# Side-chain replacements in a minibinder against an archaeal M23 peptidase domain protein

The surface that the binder covered was built mostly from loops, with aromatic and aliphatic side chains lying among a few charged ones. It belonged to the target, a peptidase M23 domain-containing protein from Archaea. The binder was a helical miniprotein of 81 residues.

Target sequence: MRIWPLNIKVQENTTPEKVDIDNASLKKTQVPQKGEAGSFWENRGDRYHCGVDLYAPENTEVVSVERGIVAETGLMTSPEILPYWNPTYYVIIEQSRGLFCKYGELAGFTVKKGDEIEPGDLIGRVGMVLNSKKIDGFCPLYIQKLKNKNPSMLHFEVWENEPVVTHRNYLGGNWFAEEIPENLIDPTGYLERLDPYKSIVP

Starting binder sequence: MDLIEEVVEFLYENEDDPDGIEEVIFEILKKHGYDDDSFKGLSAGSLIERFLIYFAMFSDDLDDDELIEEFKSVFDKFKKK

Computed backbone of the complex, before any changes:
């Protein structure tokens, strides 16, 4: 079983029919396609996007797509690295056949390395990478364009066999070389085939 | 003093105080004749971001000369002629 990783609230005065498909917030978090903002391998000048961004409100619950084991957790962004960053975190889950999913830009995580995970288990919540109060004319131009827009998203990567955690070309979910790593997988198709989110009742 | 050496030295002197770091690095670039129009396909802010991320991730693992070499490589790759 593979489920959509974002818990989007249903409209409160109606039955929750087709929530993940017809929900206005879910439509805005649809998997970005090639050429769209937050898409896989989006060219950012000197770097390429290693995953996809699934836009969702800050603090949206993030759940595991599949059964797996938590392979790693850590700090992804920090004001100690870039003044206009808030602290955000990542979780990497090892799944079957050497597939690893990285859930990034989280406000925090509720799991630790070695935890056994079922589909729909809570692993964290959508964070907010950008501190608009710290964005000024010395930031990258694409960051300046985001001042006071406050985008929030789940950053999602798929790796085969050996996920990158520390590498001279990998920083903050971006790849700083032209050739795509052989083991980096385009998550677009994987995400598009997921079942709609639903609450897992133990 | 060489541009890249000045940037790396500034980062070591200010690693615990992030306020105004981007502005000072931009001033160092400008002092040596570089601005947003000096680089292929990116702003000076994007180059500065890359320097800050590399410093934060690798300054404990690389010696000063190795870090300077990395910064020079990136700078030269994106500098217009």
């Amino acid at each position: 079983m593979r489920i959509w990783p974002l818990n989007i609230k249903v409209q409160e005065n109606t039955t929750p029919e087709k929530v993940d498909i017809d929900n206005a917030s879910l439509k805005k978090t649809q998997v970005p396609q090639k050429g769209e903002a937050g898409s896989f391998w989006e060219n950012r000048g000197d770097r390429y996007h290693c995953g996809v961004d699934l836009y969702a409100p800050e603090n949206t619950e993030v759940v595991s797509v599949e059964r797996g084991i938590v392979a790693e957790t850590g700090l992804m962004t920090s004001p100690e690295i870039l003044p206009y960053w808030n602290p955000t975190y990542y979780v990497i889950i090892e799944q079957s056949r050497g597939l690893f999913c990285k859930y990034g830009e989280l406000a925090g995580f509720t799991v630790k390395k070695g935890d056994e995970i079922e589909p729909g288990d809570l692993i964290g919540r959508v964070g907010m990478v950008l501190n608009s109060k710290k964005i000024d004319g010395f930031c990258p131009l694409y960051i300046q364009k985001l001042k006071n827009k406050n985008p929030s998203m789940l950053h999602f990567e798929v790796w085969e066999n050996e996920p990158v955690v520390t590498h001279r070309n990998y920083l903050g979910g971006n790849w700083f070389a032209e050739e795509i790593p052989e083991n980096l997988i385009d998550p677009t198709g994987y995400l598009e085939r997921l079942d709609p989110y639903k609450s897992i009742v133990p | 003093m060489d541009l890249i050496e000045e940037v790396v030295e500034f980062l070591y002197e200010n690693e615990d105080d992030p306020d105004g770091i981007e502005e000072v690095i931009f001033e160092i670039l400008k002092k040596h004749g570089y601005d947003d129009d000096s680089f292929k396909g990116l702003s000076a802010g994007s180059l500065i971001e890359r320097f800050l991320i590399y410093f934060a991730m690798f300054s404990d693992d690389l010696d000063d000369d190795e870090l300077i070499e990395e910064f020079k490589s990136v700078f030269d790759k994106f500098k217009k002629k």

All structures and effects on binding were computed, so they are plausible estimates rather than measurements. Each step was compared with the baseline, the best design up to that point.

## Step 1: Ile53 to Leu

Ile53 to Leu was a predicted gain for binding. In the binder's third helix, isoleucine had rested against target Leu82 and Leu171. Leucine kept both and also reached target Trp85 and Phe176, suggesting that branching farther from the backbone suited this hydrophobic patch. Leu53 entered the baseline.

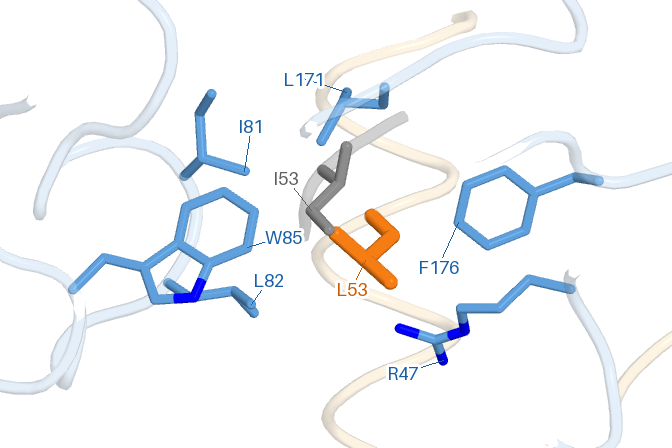
Ile53 to Leu, with the old side chain gray, the new one orange and target residues, including Leu82, Trp85, Leu171 and Phe176, blue. Dashes in these pictures mark polar contacts in a single prediction; the discussion ignores those that don't recur across predictions.

## Step 2: Gly45 to Ala

With Gly45 to Ala, the binder's predicted hold on the target loosened sharply. This third-helix glycine had only grazed target Phe138, Cys139 and Pro140. Alanine pressed against Cys139 and Pro140, while binder Glu22 lost target Tyr84 and binder Ser43 lost target Leu141. The added methyl group probably wedged the surfaces apart, and Gly45 stayed.

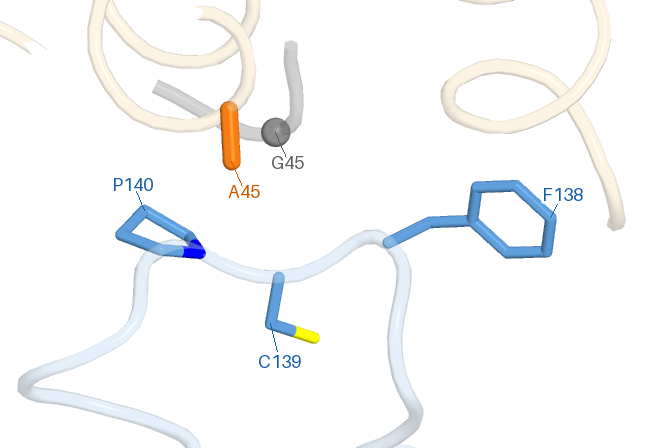
Gly45 to Ala beside target Phe138, Cys139 and Pro140.

## Step 3: Glu49 to Val

Glu49 to Val, in the binder's third helix, greatly weakened predicted binding. Glutamate had formed a salt bridge with target Arg47 and hydrogen bonds with target Tyr84 and Tyr142, while lying against Leu82 and Pro140. The variant could not be placed reliably, plausibly because valine cannot supply those polar bonds. Glu49 was retained.

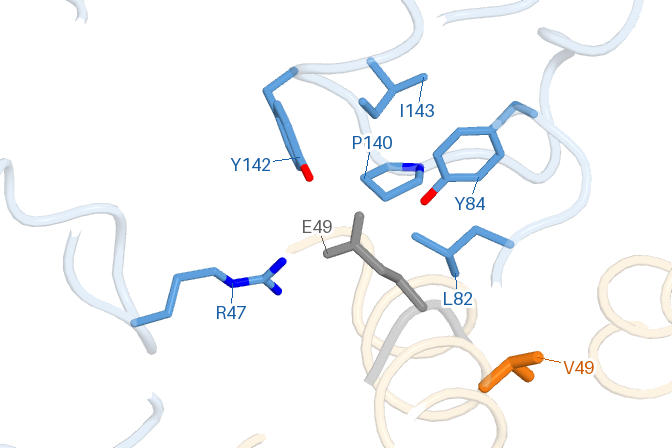
Glu49 to Val, overlaid on the baseline pose, with target Arg47, Tyr84 and Tyr142.

## Step 4: Ala56 to Gly

Predicted binding by the Ala56 to Gly variant trailed that of the baseline by a wide margin. Alanine had touched target Ile81, and no dependable binding arrangement emerged without it. Glycine may have both removed this contact and destabilized the third helix. Ala56 remained.

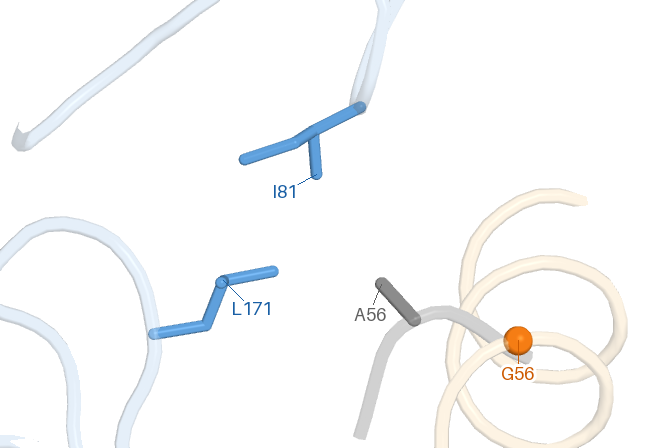
Ala56 to Gly near target Ile81 and Leu171.

## Step 5: Leu62 to Ile

Under Leu62 to Ile, computed binding was far worse. This binder loop residue had no lasting contact with the target, and the variant's position was uncertain. The contacts did not explain the loss, and Leu62 was kept.

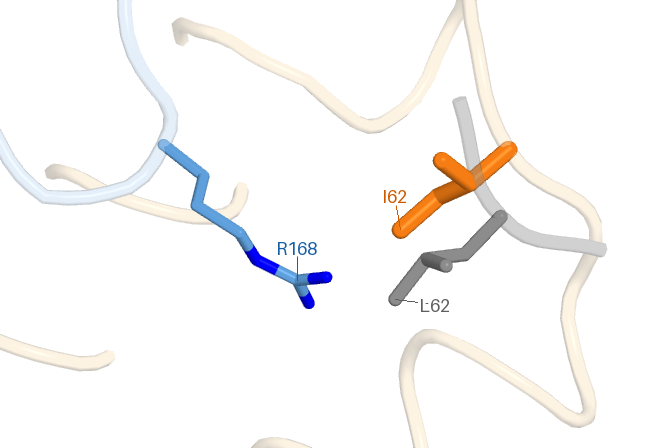
Leu62 to Ile, shown with target Arg168.

## Step 6: Glu23 to Lys

The Glu23 to Lys variant was predicted to bind more tightly than the baseline. Both side chains lay against target Phe138 from the second helix, and the only new feature was that binder Arg50 came near the like-charged target Arg47. The contacts left the gain unexplained, although the charge reversal may have helped at longer range. Lys23 was carried forward.

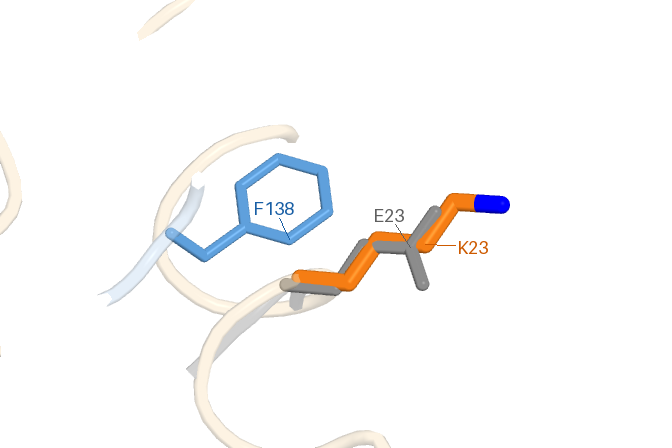
Glu23 to Lys beside target Phe138.

## Step 7: Arg50 to Gly

Arg50 to Gly was a predicted loss for binding. From the third helix, arginine had leaned on target Asp46 and formed a salt bridge with it, whereas glycine made no persistent contact. In this baseline, keeping arginine apparently outweighed any repulsion from target Arg47. The replacement was dropped.

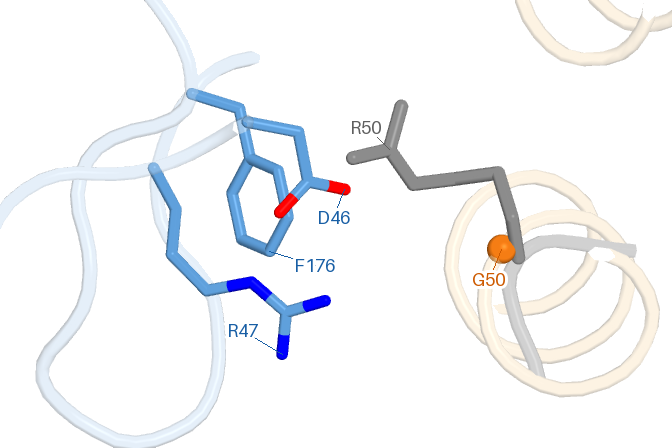
Arg50 to Gly with target Asp46, Arg47 and Phe176.

## Step 8: Ser43 to Asp

With Ser43 to Asp, the modelled hold on the target loosened greatly. This loop serine had rested on target Leu141. Aspartate kept that contact, hydrogen-bonded to the Leu141 backbone and reached target Pro140, while binder Arg50 gained target Phe176.

However, binder Glu22, Glu49 and Arg50 lost their packing against target Tyr84, Tyr142 and Asp46, respectively. The local gains seemed to come at the expense of the wider fit, and Ser43 stayed.

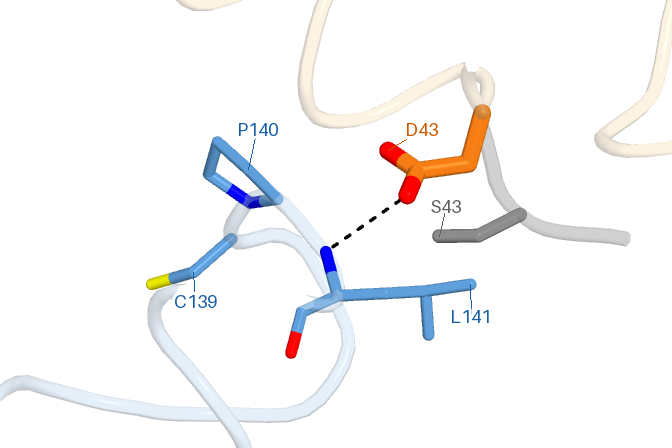
Ser43 to Asp beside target Cys139, Pro140 and Leu141.

## Step 9: Glu22 to Phe and Asp65 to Glu

Glu22 to Phe in the second helix, together with Asp65 to Glu in the fourth, strengthened predicted binding. Glu22 had touched target Pro83 and Tyr84 but sat near the negative charge of target Asp136. Phenylalanine removed that repulsion, kept the packing and extended it to target Phe138, Cys139 and Pro140. Binder Arg50 also met target Phe176 and left the vicinity of Arg47, and binder Leu53 regained a lapsed contact with target Trp85.

Position 65 made no regular target contact in either form. The aromatic ring was therefore the likelier cause, but neither replacement was tested alone. Both entered the baseline.

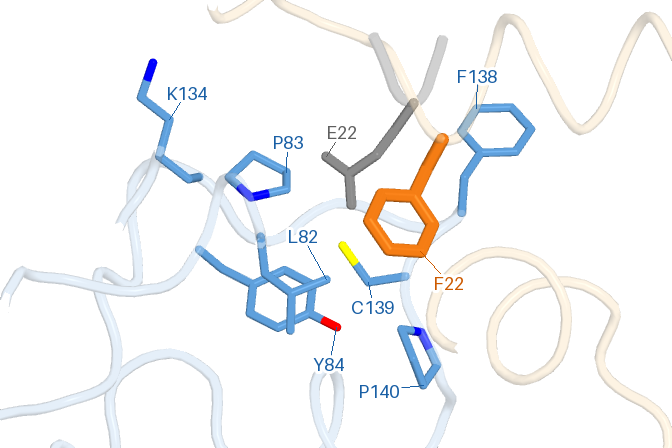
Glu22 to Phe among target Pro83, Tyr84, Phe138, Cys139 and Pro140.

## Step 10: Phe78 to Leu

Predicted binding by the Phe78 to Leu variant resembled that of the baseline. This fourth-helix position lost its contact with target Asp46, and binder Met57 lost target Asn169. Neither contact appeared to contribute much, and the baseline kept Phe78.

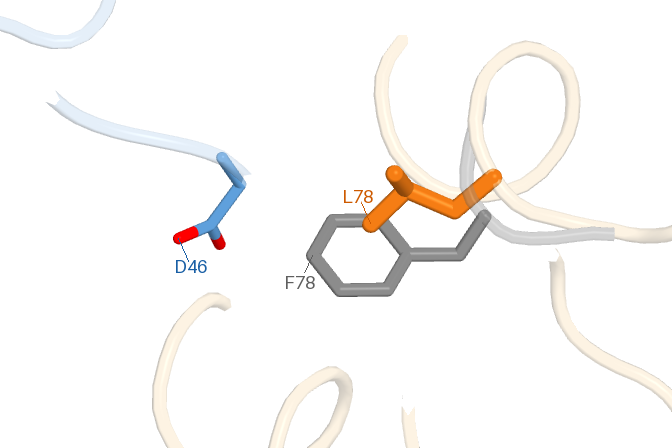
Phe78 to Leu near target Asp46.

## Step 11: Ser43 to Ile

Under Ser43 to Ile, modelled binding was much worse. Isoleucine lost serine's contact with target Leu141, which binder Leu42 took up instead. Together with the aspartate result, this suggested that the loop accommodated larger side chains poorly, whether charged or hydrophobic. Ser43 again remained.

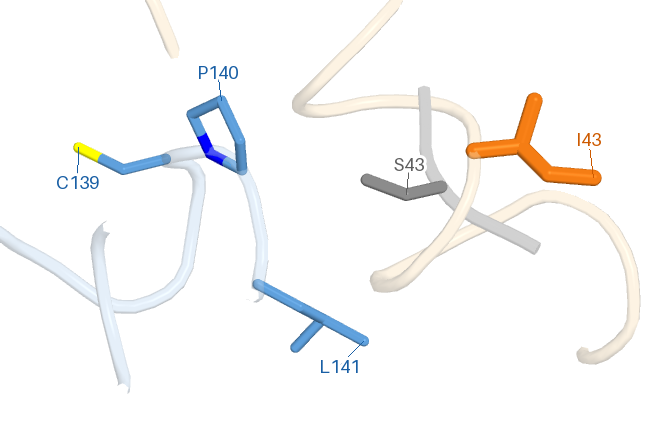
Ser43 to Ile with target Cys139, Pro140 and Leu141.

## Step 12: Glu49 to Leu

The Glu49 to Leu variant was predicted to bind less tightly than the baseline. Leucine lay against target Leu82, Pro140, Leu171 and Phe176 but gave up the polar bonds to Arg47, Tyr84 and Tyr142. Target Asp46 lost its salt bridge with binder Arg50 and met binder Leu42 and Ser46, while binder Leu53 lost target Leu82 and Trp85. As with valine, a hydrophobic side chain seemed unable to stand in for the carboxylate. Glu49 stayed.

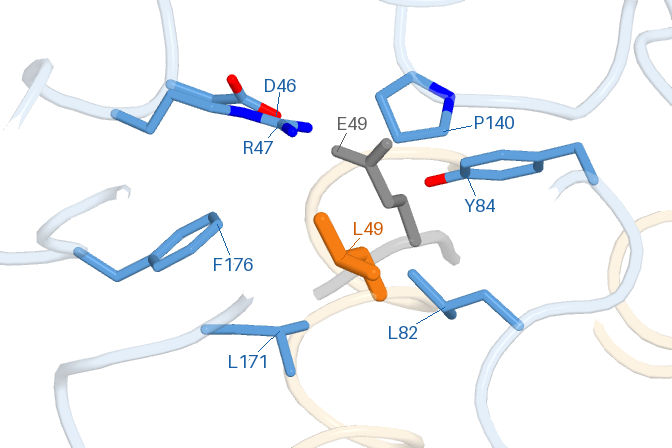
Glu49 to Leu among target Arg47, Leu82, Tyr84, Pro140, Leu171 and Phe176.

## Step 13: Phe26 to Leu and Met57 to Val

Phe26 to Leu with Met57 to Val was a large predicted loss for binding. Binder Phe26 had met target Phe138, and binder Met57 had stretched across target Arg168, Asn169 and Leu171. No reliable complex was obtained. The smaller side chains may have fallen short of their partners, but their effects could not be separated. Neither was adopted.

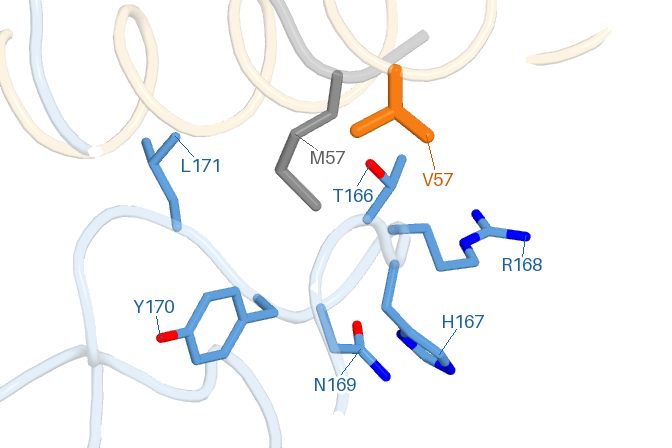
Met57 to Val near target Arg168, Asn169 and Leu171.

## Step 14: Glu49 to Arg and Arg50 to Glu

With Glu49 to Arg and Arg50 to Glu, the binder's expected hold loosened severely. The original residues had paired with target Arg47 and Asp46, respectively. Swapping them would set like charges face to face, a probable reason why the variant had no well-defined placement, although the share of each replacement was unknown. The baseline stood.

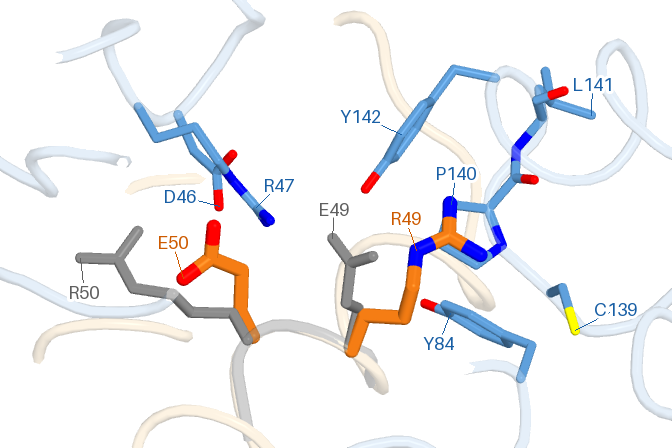
Glu49 to Arg and Arg50 to Glu, overlaid on the baseline pose, with target Asp46, Arg47, Tyr84 and Tyr142.

## Step 15: Arg50 to Gly

Arg50 to Gly, now in a binder carrying Phe22 and Glu65, left predicted binding about as it was. Glycine gave up the salt bridge and backbone hydrogen bond to target Asp46 and the contact with target Phe176, while binder Met57 lost target Asn169. The same replacement had been costly in step 7, so the changes from step 9 may have reduced reliance on arginine. The baseline kept Arg50.

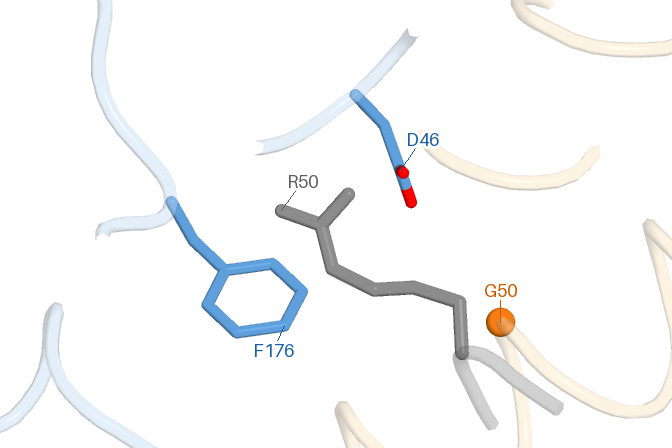
Arg50 to Gly beside target Asp46 and Phe176.

## Step 16: Phe22 to Lys and Tyr54 to Gln

Computed binding by the variant with Phe22 to Lys and Tyr54 to Gln fell far behind that of the baseline. It could not be positioned with confidence. Lysine probably suited the ring's nonpolar site around target Pro83, Tyr84 and Phe138 poorly. Binder Tyr54 had no consistent target contact in this baseline, but its replacement could also have mattered. Both were discarded.

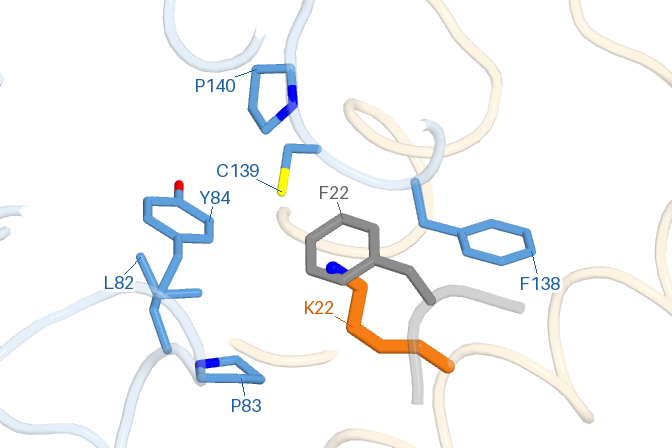
Phe22 to Lys among target Pro83, Tyr84, Phe138 and Pro140.

## The final design and the target's preferences

The best design came from step 9 and combined Ile53 to Leu, Glu23 to Lys, Glu22 to Phe and Asp65 to Glu. Its interface was modelled with confidence, and its predicted binding was far better than that of the starting design.

Final binder sequence: MDLIEEVVEFLYENEDDPDGIFKVIFEILKKHGYDDDSFKGLSAGSLIERFLLYFAMFSDDLDDEELIEEFKSVFDKFKKK

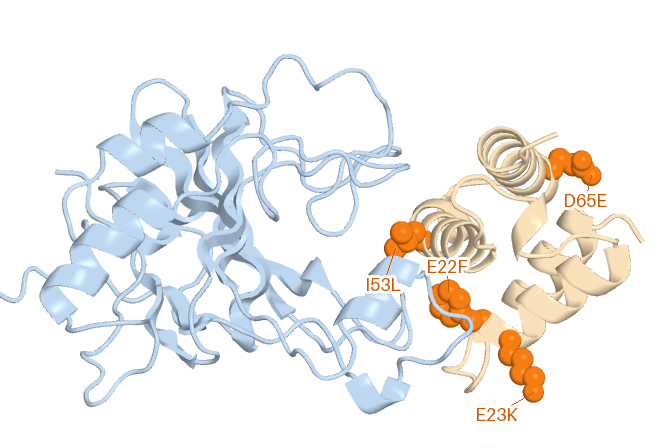
The final complex, with the target pale blue, the binder pale orange and the side chains that differ from the start as orange spheres.

The predictions favored a polar anchor surrounded by hydrophobic packing. Binder Glu49 supplied the anchor, engaging target Arg47, Tyr84 and Tyr142. Leucine at binder position 53 suited the patch of target Leu82, Trp85, Leu171 and Phe176, and phenylalanine at position 22 probably helped by spanning the target loops around Tyr84 and Phe138. Lysine was preferred to glutamate at position 23. Binder Phe26 and Met57 appeared worth keeping, although they were tested only together, while Arg50 and Phe78 each tolerated a replacement in the final background.

Close approaches favored small binder residues: serine at 43, glycine at 45 and alanine at 56. The predictions argued against enlarging positions 43 or 45, removing the methyl group at 56, making position 49 hydrophobic, swapping the charges at 49 and 50, or placing isoleucine at 62.